Client: The target is a CspA-family cold shock protein from the Rhizobium/Agrobacterium group: MPSGRIIKWMTDRGFGFIQEDGERGNAGDFVHISAMPDTDAPRIGQRFDFDRVTGMDGRTKAVNVREVTTWGEAAYL

The starting antibody Fv, numbered sequentially along each chain (H: heavy, L: light, target unprefixed), is: VH: QVQLVQSGAEVKKPGASVKVSCKASGYTSTNEYMNWVRQAPGQGLEWMGEISDYPDSRYYDEKFQGRVTMTRDTSISTAYMELSRLRSDDTAVYYCARTDFNGDPSIAYWGQGTTVTVSS VL: DIQMTQSPSFLSASVGDRVTITCRASQSVDDWLAWYQQKPEKAPKRLIYKASTLQSGVPSRFSGSGSGTEFTLTISSLQPEDFATYYCQQDDSDPYTFGQGTKLEIK

Predicted structure:
Amino acid sequence: MPSGRIIKWMTDRGFGFIQEDGERGNAGDFVHISAMPDTDAPRIGQRFDFDRVTGMDGRTKAVNVREVTTWGEAAYL
Amino acid sequence: QVQLVQSGAEVKKPGASVKVSCKASGYTSTNEYMNWVRQAPGQGLEWMGEISDYPDSRYYDEKFQGRVTMTRDTSISTAYMELSRLRSDDTAVYYCARTDFNGDPSIAYWGQGTTVTVSS
Amino acid sequence: DIQMTQSPSFLSASVGDRVTITCRASQSVDDWLAWYQQKPEKAPKRLIYKASTLQSGVPSRFSGSGSGTEFTLTISSLQPEDFATYYCQQDDSDPYTFGQGTKLEIK
């Protein structure tokens, strides 16, 4: 399950790019705000877990974007 | 192999409207974001706006607000740009243009252009 | 709107020359910058995106560099087919804006 950071966000157009942890340079997946867990624009550098899908044209997208939570660590305590 | 084919040249009077079509063909999916860019004779490129089918939305540069309408007919893979209340300085080549969103929002594919001439 | 200014506006050069075209943004666009080539009566063609990534199928004599507010396009050894107008474009924020263009002519 990929995790990554928002590297670009076009607030008025409602999309951006999420880069998977460990990827370099220009490797980002398109993400639409409708796939985000919140209706507010994400911050650059904000981390999420997400699923990746590949369309018939070879284009990848991030879907089912979820906030990374630390409640599992708290429950541990 | 992706092709954007635009409608033919138009000659218009000031005050009229023009509607340019752009048909996508090839192995591309439905155009999620279609951009429109124009270029006046001897001038540079000017982005006009975009239409999206996910969600169904339009975003226009403020310069064209109230004069431009972007629409689509997904059943024939065609996008339209209509510019109203034409002025002589609207004389330009109008391009439809598509991003590939392969890690970057820049324009990857361009139509051949449609010349619109506005003269009295 | 982010203003994009290219330098020079016109450039005369010979086949084999090294050519450098500069693009300056009125505010930082990080590396969200593309370069396009346009020949007379043709649509623009993307050469470089994300400041330095070469579009597939574009010859390796083309390269891009820079970040923030200053960017360059370099042609390492000019070829006859490279005589065209070149545009930079920022895609950091709406609206997309283009430089005014650099016309590269044969000397």

Consultant: Every structure and binding effect here is computed rather than measured.

Client: Does the H:T99→I variant bind more tightly or more loosely than the start?

Consultant: More tightly, by prediction. The start has no reliable pose, whereas this CDR-H3 isoleucine rests against the target's F15 and F30. A hydrophobic side chain probably suits those rings better than polar threonine. This becomes the working design.

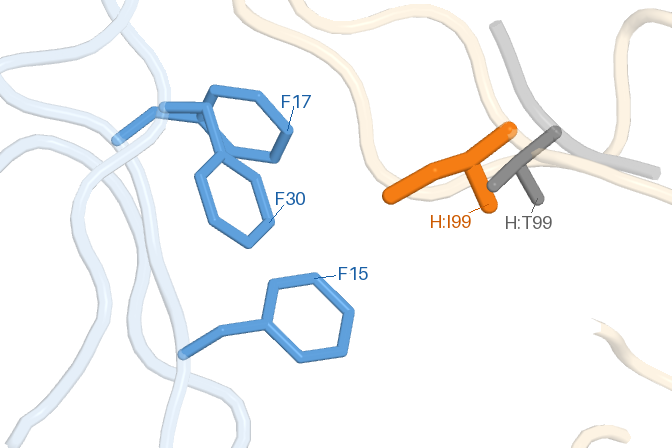
H:T99→I by target F15, F17 and F30, with the old side chain gray, the new orange and target residues blue. Here and below, any dashes link polar atoms that lie close in one sampled model; a bond that most other predictions lack is treated as absent in the text.

Client: What does H:Y54→F + L:D91→I do to complex formation?

Consultant: It is predicted to be disfavoured, so neither swap stays. H:Y54 in CDR-H2 and L:D91 in CDR-L3 hydrogen-bond to H32 and K8 respectively, but the variant cannot be placed confidently. Both bonds use the binder's backbone, so they don't readily explain the decline.

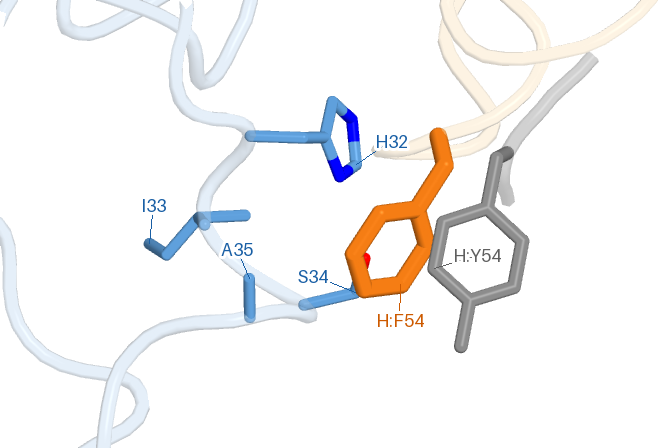
H:Y54→F laid onto the earlier pose, near target H32, I33 and S34.

Client: If I drop H:Y27→K + H:E50→W + H:F101→T from the panel, do I miss a better binder?

Consultant: No, predicted binding declines. In the working design, H:Y27 lies against D57, H:E50 forms a salt bridge with R13, and H:F101 meets F30, R59 and K61. Removing two rings and an acid plausibly undermines these contacts, and no dependable pose remains.

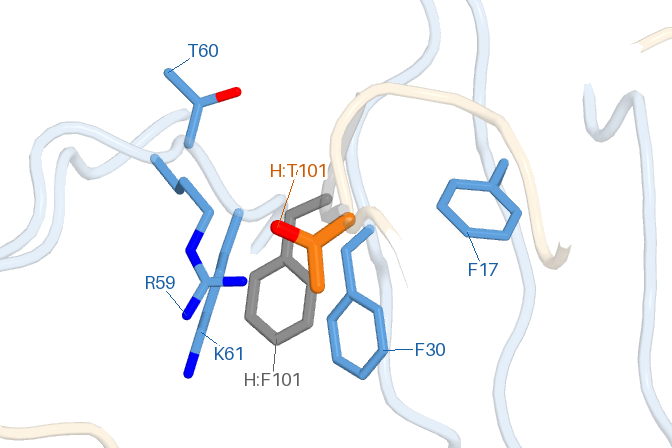
H:F101→T with target F30, R59 and K61.

Client: Is L:T53→Q + L:P95→S tighter or looser than the working design?

Consultant: Far tighter, as modelled, and both swaps carry forward. In CDR-L2, glutamine packs against N26 where threonine makes a hydrogen bond. L:95 has no lasting target contact either way, but removing proline may let CDR-L3 settle differently. Neighbouring L:D94 gains contact with M10 and a bond to T11's backbone, while losing its R13 salt bridge. The H:I99 backbone gains a bond to R59, and the bonds from H:Y59 to D12 and L:D91 to K8 disappear. Neither swap can be credited alone.

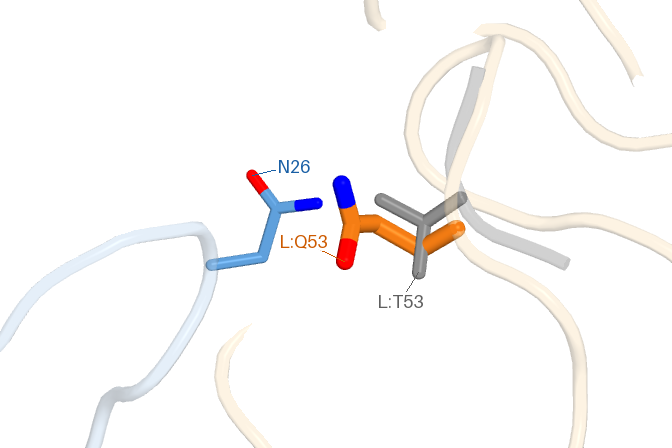
L:T53→Q beside target N26.

Client: How does H:Y33→F + H:A108→D + L:S93→T affect complex formation?

Consultant: It is predicted to be favoured, making this the working design. In CDR-H1, phenylalanine keeps tyrosine's packing against F15, F30 and H32 but gives up hydrogen bonds to H32 and the backbone of R13 and G14, suggesting the hydroxyl is dispensable. H:108 makes no steady contact, and L:93 still only grazes M10 and R13.

Elsewhere, H:F101 gains a backbone-to-backbone bond with F30 and H:Y54 settles against H32. The H:E32 salt bridge to R59 goes, as does packing of H:I99 on F30 and H:P105 on K8. The gain belongs to the three swaps together.

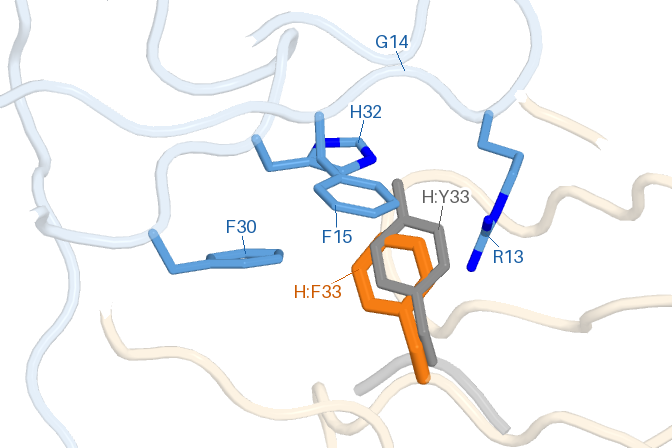
H:Y33→F among target R13, F15, F30 and H32.

Client: Would skipping H:E32→S mean missing a better binder?

Consultant: No, it is expected to bind about the same, so H:E32 stays. This CDR-H1 glutamate only brushes R59, while serine hydrogen-bonds to D57. The new bond may merely replace one with water.

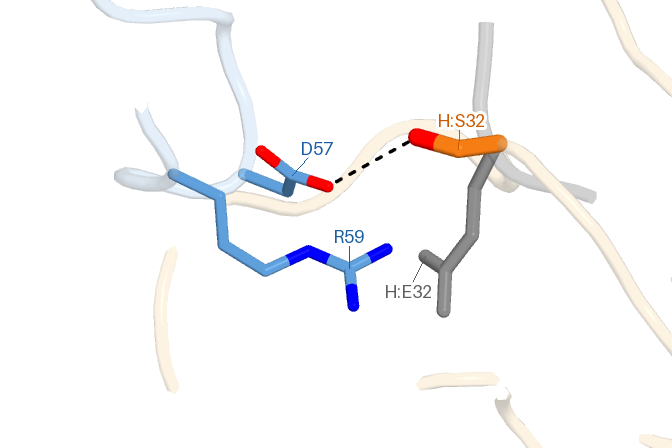
H:E32→S near target D57 and R59.

Client: Does H:E50→Y + L:W32→E bind more tightly or more loosely?

Consultant: Far more loosely, by prediction, with no credible pose, so it is set aside. CDR-H2 loses the acid that pairs with R13, and CDR-L1 loses the ring lying against K8. A glutamate near that lysine apparently cannot make up for these losses.

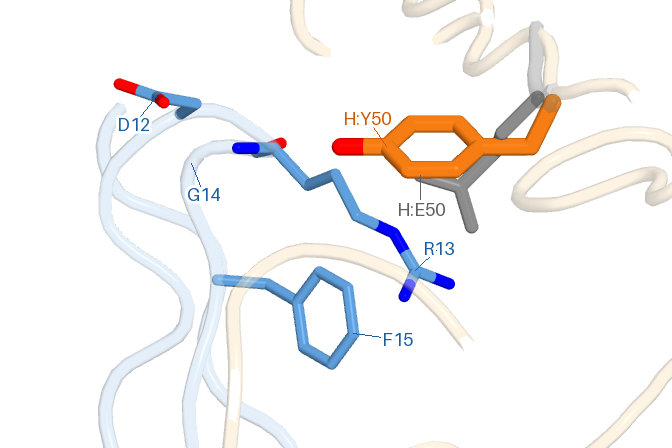
H:E50→Y laid onto the earlier pose, near target D12, R13 and F15.

Client: What does L:D92→Y do to complex formation?

Consultant: The swap is predicted to leave it about unaffected, and the working design stands. Tyrosine keeps this CDR-L3 position's backbone bond to K8 but loses the salt bridge. New contacts, from H:P105 to M10 and from the L:D91 backbone to K8, may compensate.

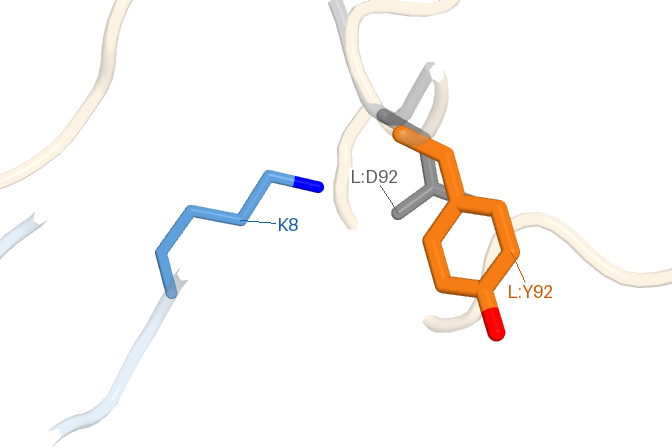
L:D92→Y beside target K8.

Client: Would dropping H:N102→Y + H:P105→G + L:T93→E cost me a better binder?

Consultant: No, computed binding falls sharply and the pose becomes uncertain. H:P105 in CDR-H3 sits against F15 and F17, while the other two residues only skim the target. Glycine removes the proline ring and may loosen the loop, though its effect isn't isolated.

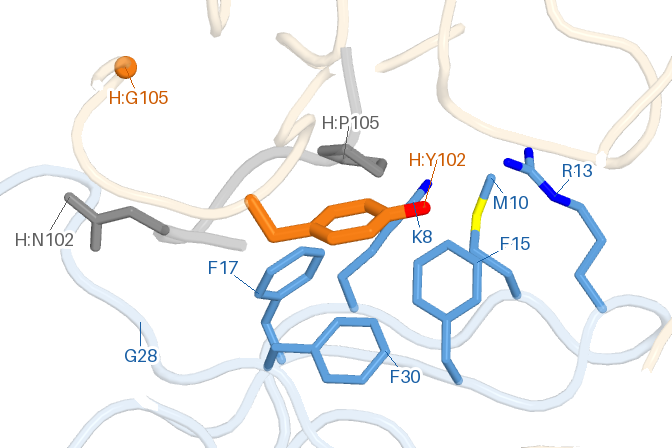
H:N102→Y + H:P105→G laid onto the earlier pose, near target F15, F17 and G28.

Client: Is H:D108→Q + L:D91→W + L:D92→E tighter or looser?

Consultant: Much looser in the prediction, with no trustworthy pose. L:D91 lightly touches K8 and M10, L:D92 bonds to K8, and H:D108 has no steady partner. Tryptophan's bulk or glutamate's extra length might disturb the fit around K8.

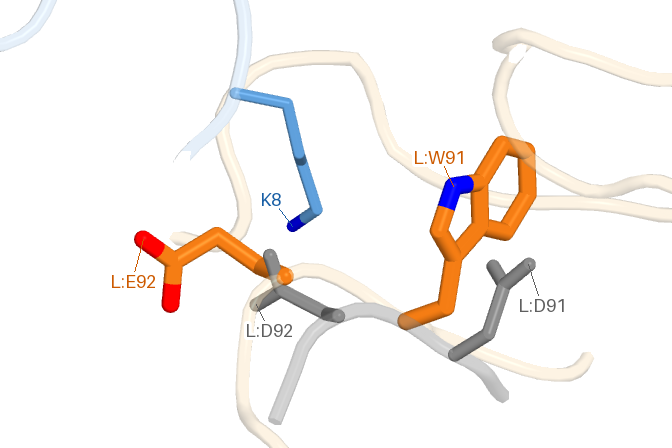
L:D91→W + L:D92→E beside target K8.

Client: What happens to complex formation with H:F33→H + H:E50→W + H:D104→F?

Consultant: It is predicted to be strongly disfavoured, and no clear pose emerges. A more polar ring replaces the one against F15, F30 and H32, and the acid facing R13 goes again. H:D104 has only a glancing contact with F17 to lose.

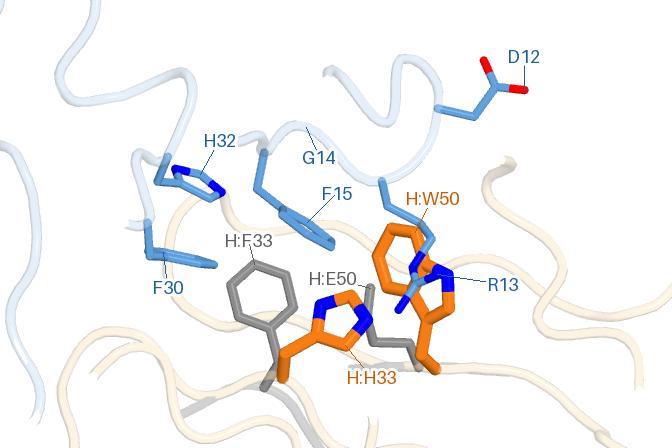
H:F33→H + H:E50→W laid onto the earlier pose, near target R13, F15, F30 and H32.

Client: Do I miss a better binder by omitting H:E32→Y + H:D108→A + L:D91→Y?

Consultant: No, modelled binding declines. Both tyrosines stay marginal, like the acids they replace, and H:108 remains unengaged. The cost may be indirect: H:E50 stops packing against R13, while R59 loses its packing with H:R98 and its bond to the H:I99 backbone.

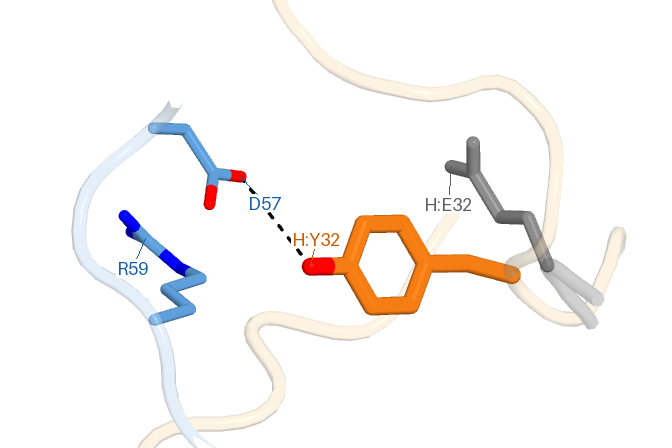
H:E32→Y near target D57 and R59.

Client: Does H:Y59→F + H:I99→L bind more tightly or more loosely?

Consultant: More loosely, by prediction. Phenylalanine keeps the contacts with D12 and R13, and leucine those with F15 and R59, so direct contacts don't explain it. H:F101 does lose its backbone bond with F30, perhaps because leucine's different branching nudges CDR-H3.

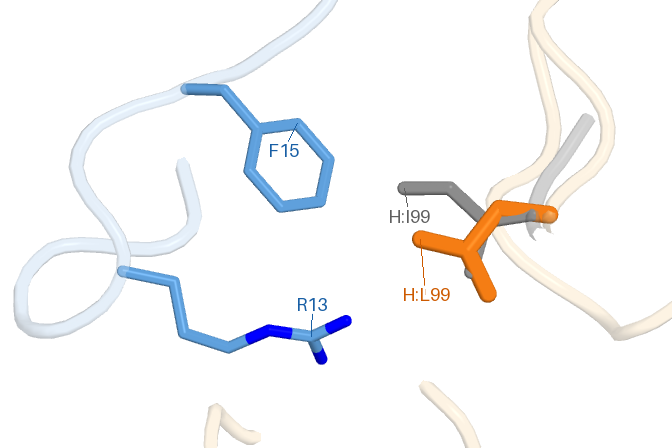
H:I99→L near target R13 and F15.

Client: Predict the effect of H:F101→W + H:D108→W + L:Q53→Y on complex formation.

Consultant: It is expected to be strongly disfavoured. The pose shifts, and H:W101 meets F17 instead of F30, R59 and K61, suggesting the larger ring doesn't fit phenylalanine's site. L:Y53 loses N26, and H:108 still has no steady contact. The H:E50 packing on R13 and the H:R98 and H:I99 contacts with R59 also go.

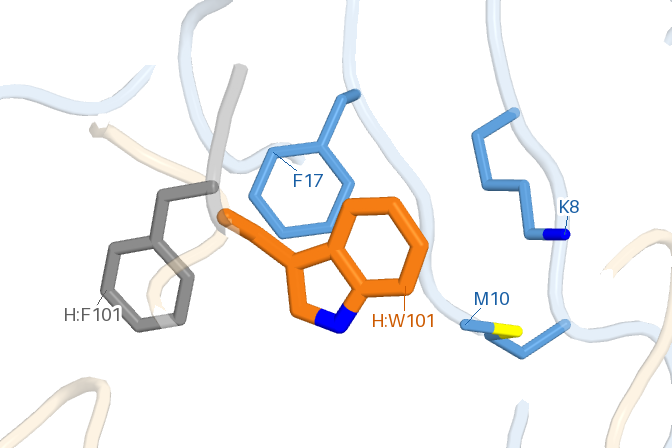
H:F101→W, with the old binder laid onto the new pose, near target K8, M10 and F17.

Client: Would leaving out H:S29→G + H:D104→P mean missing a better binder?

Consultant: No, predicted binding drops steeply. H:29 has no lasting contact either way. Proline trades a faint touch on F17 for packing against A27, but the backbone bonds from H:F101 to F30 and H:G103 to G28 vanish, along with H:E50 packing on R13. Its constrained backbone may distort CDR-H3.

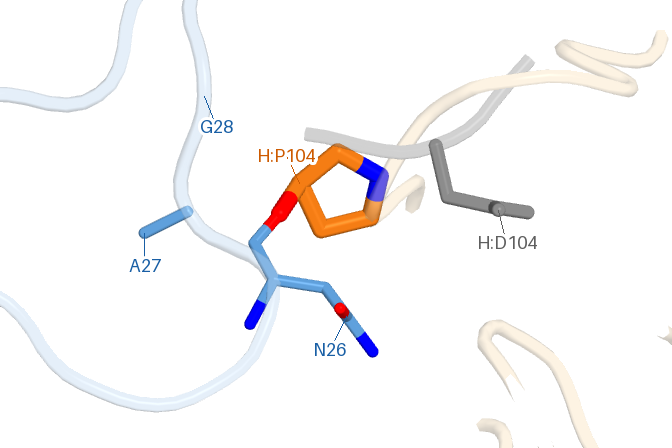
H:D104→P, with the old binder laid onto the new pose, near target N26, A27 and G28.

Client: Which design comes out best?

Consultant: The one carrying H:Y33→F + H:T99→I + H:A108→D + L:T53→Q + L:S93→T + L:P95→S. It has a confident pose and is predicted to bind far better than the start: VH: QVQLVQSGAEVKKPGASVKVSCKASGYTSTNEFMNWVRQAPGQGLEWMGEISDYPDSRYYDEKFQGRVTMTRDTSISTAYMELSRLRSDDTAVYYCARIDFNGDPSIDYWGQGTTVTVSS VL: DIQMTQSPSFLSASVGDRVTITCRASQSVDDWLAWYQQKPEKAPKRLIYKASQLQSGVPSRFSGSGSGTEFTLTISSLQPEDFATYYCQQDDTDSYTFGQGTKLEIK

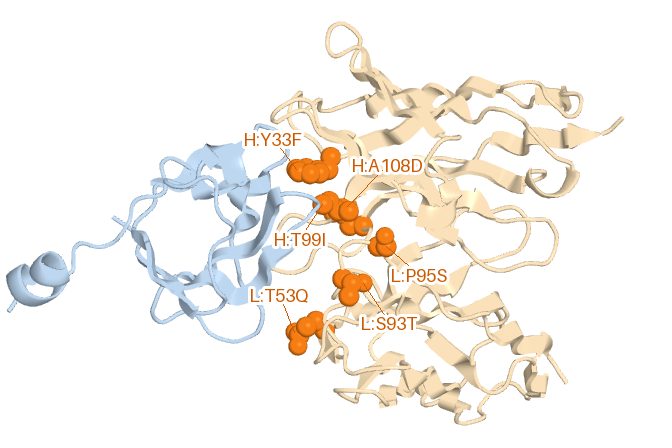
The final complex, target pale blue and binder pale orange, with side chains that differ from the start as orange spheres.

Client: What does this target want from a binder?

Consultant: The predictions favour well-fitted hydrophobic side chains over F15, F17 and F30: phenylalanine at H:33 and H:101, isoleucine at H:99 and proline at H:105, with CDR-H3 backbone bonds to G28, F30 and R59. They favour an acid at H:50 for R13, which H:W47, H:Y59 and L:Y96 also surround. L:W32 and the L:92 backbone hold K8, and L:Q53 meets N26.

H:32 and L:92 each tolerate a swap. Variants that put aromatics at H:50, resize H:F101, add or remove proline in CDR-H3, or place bulky hydrophobics at L:91 are all predicted to bind worse. Those swaps are best avoided, though each appears only in combination.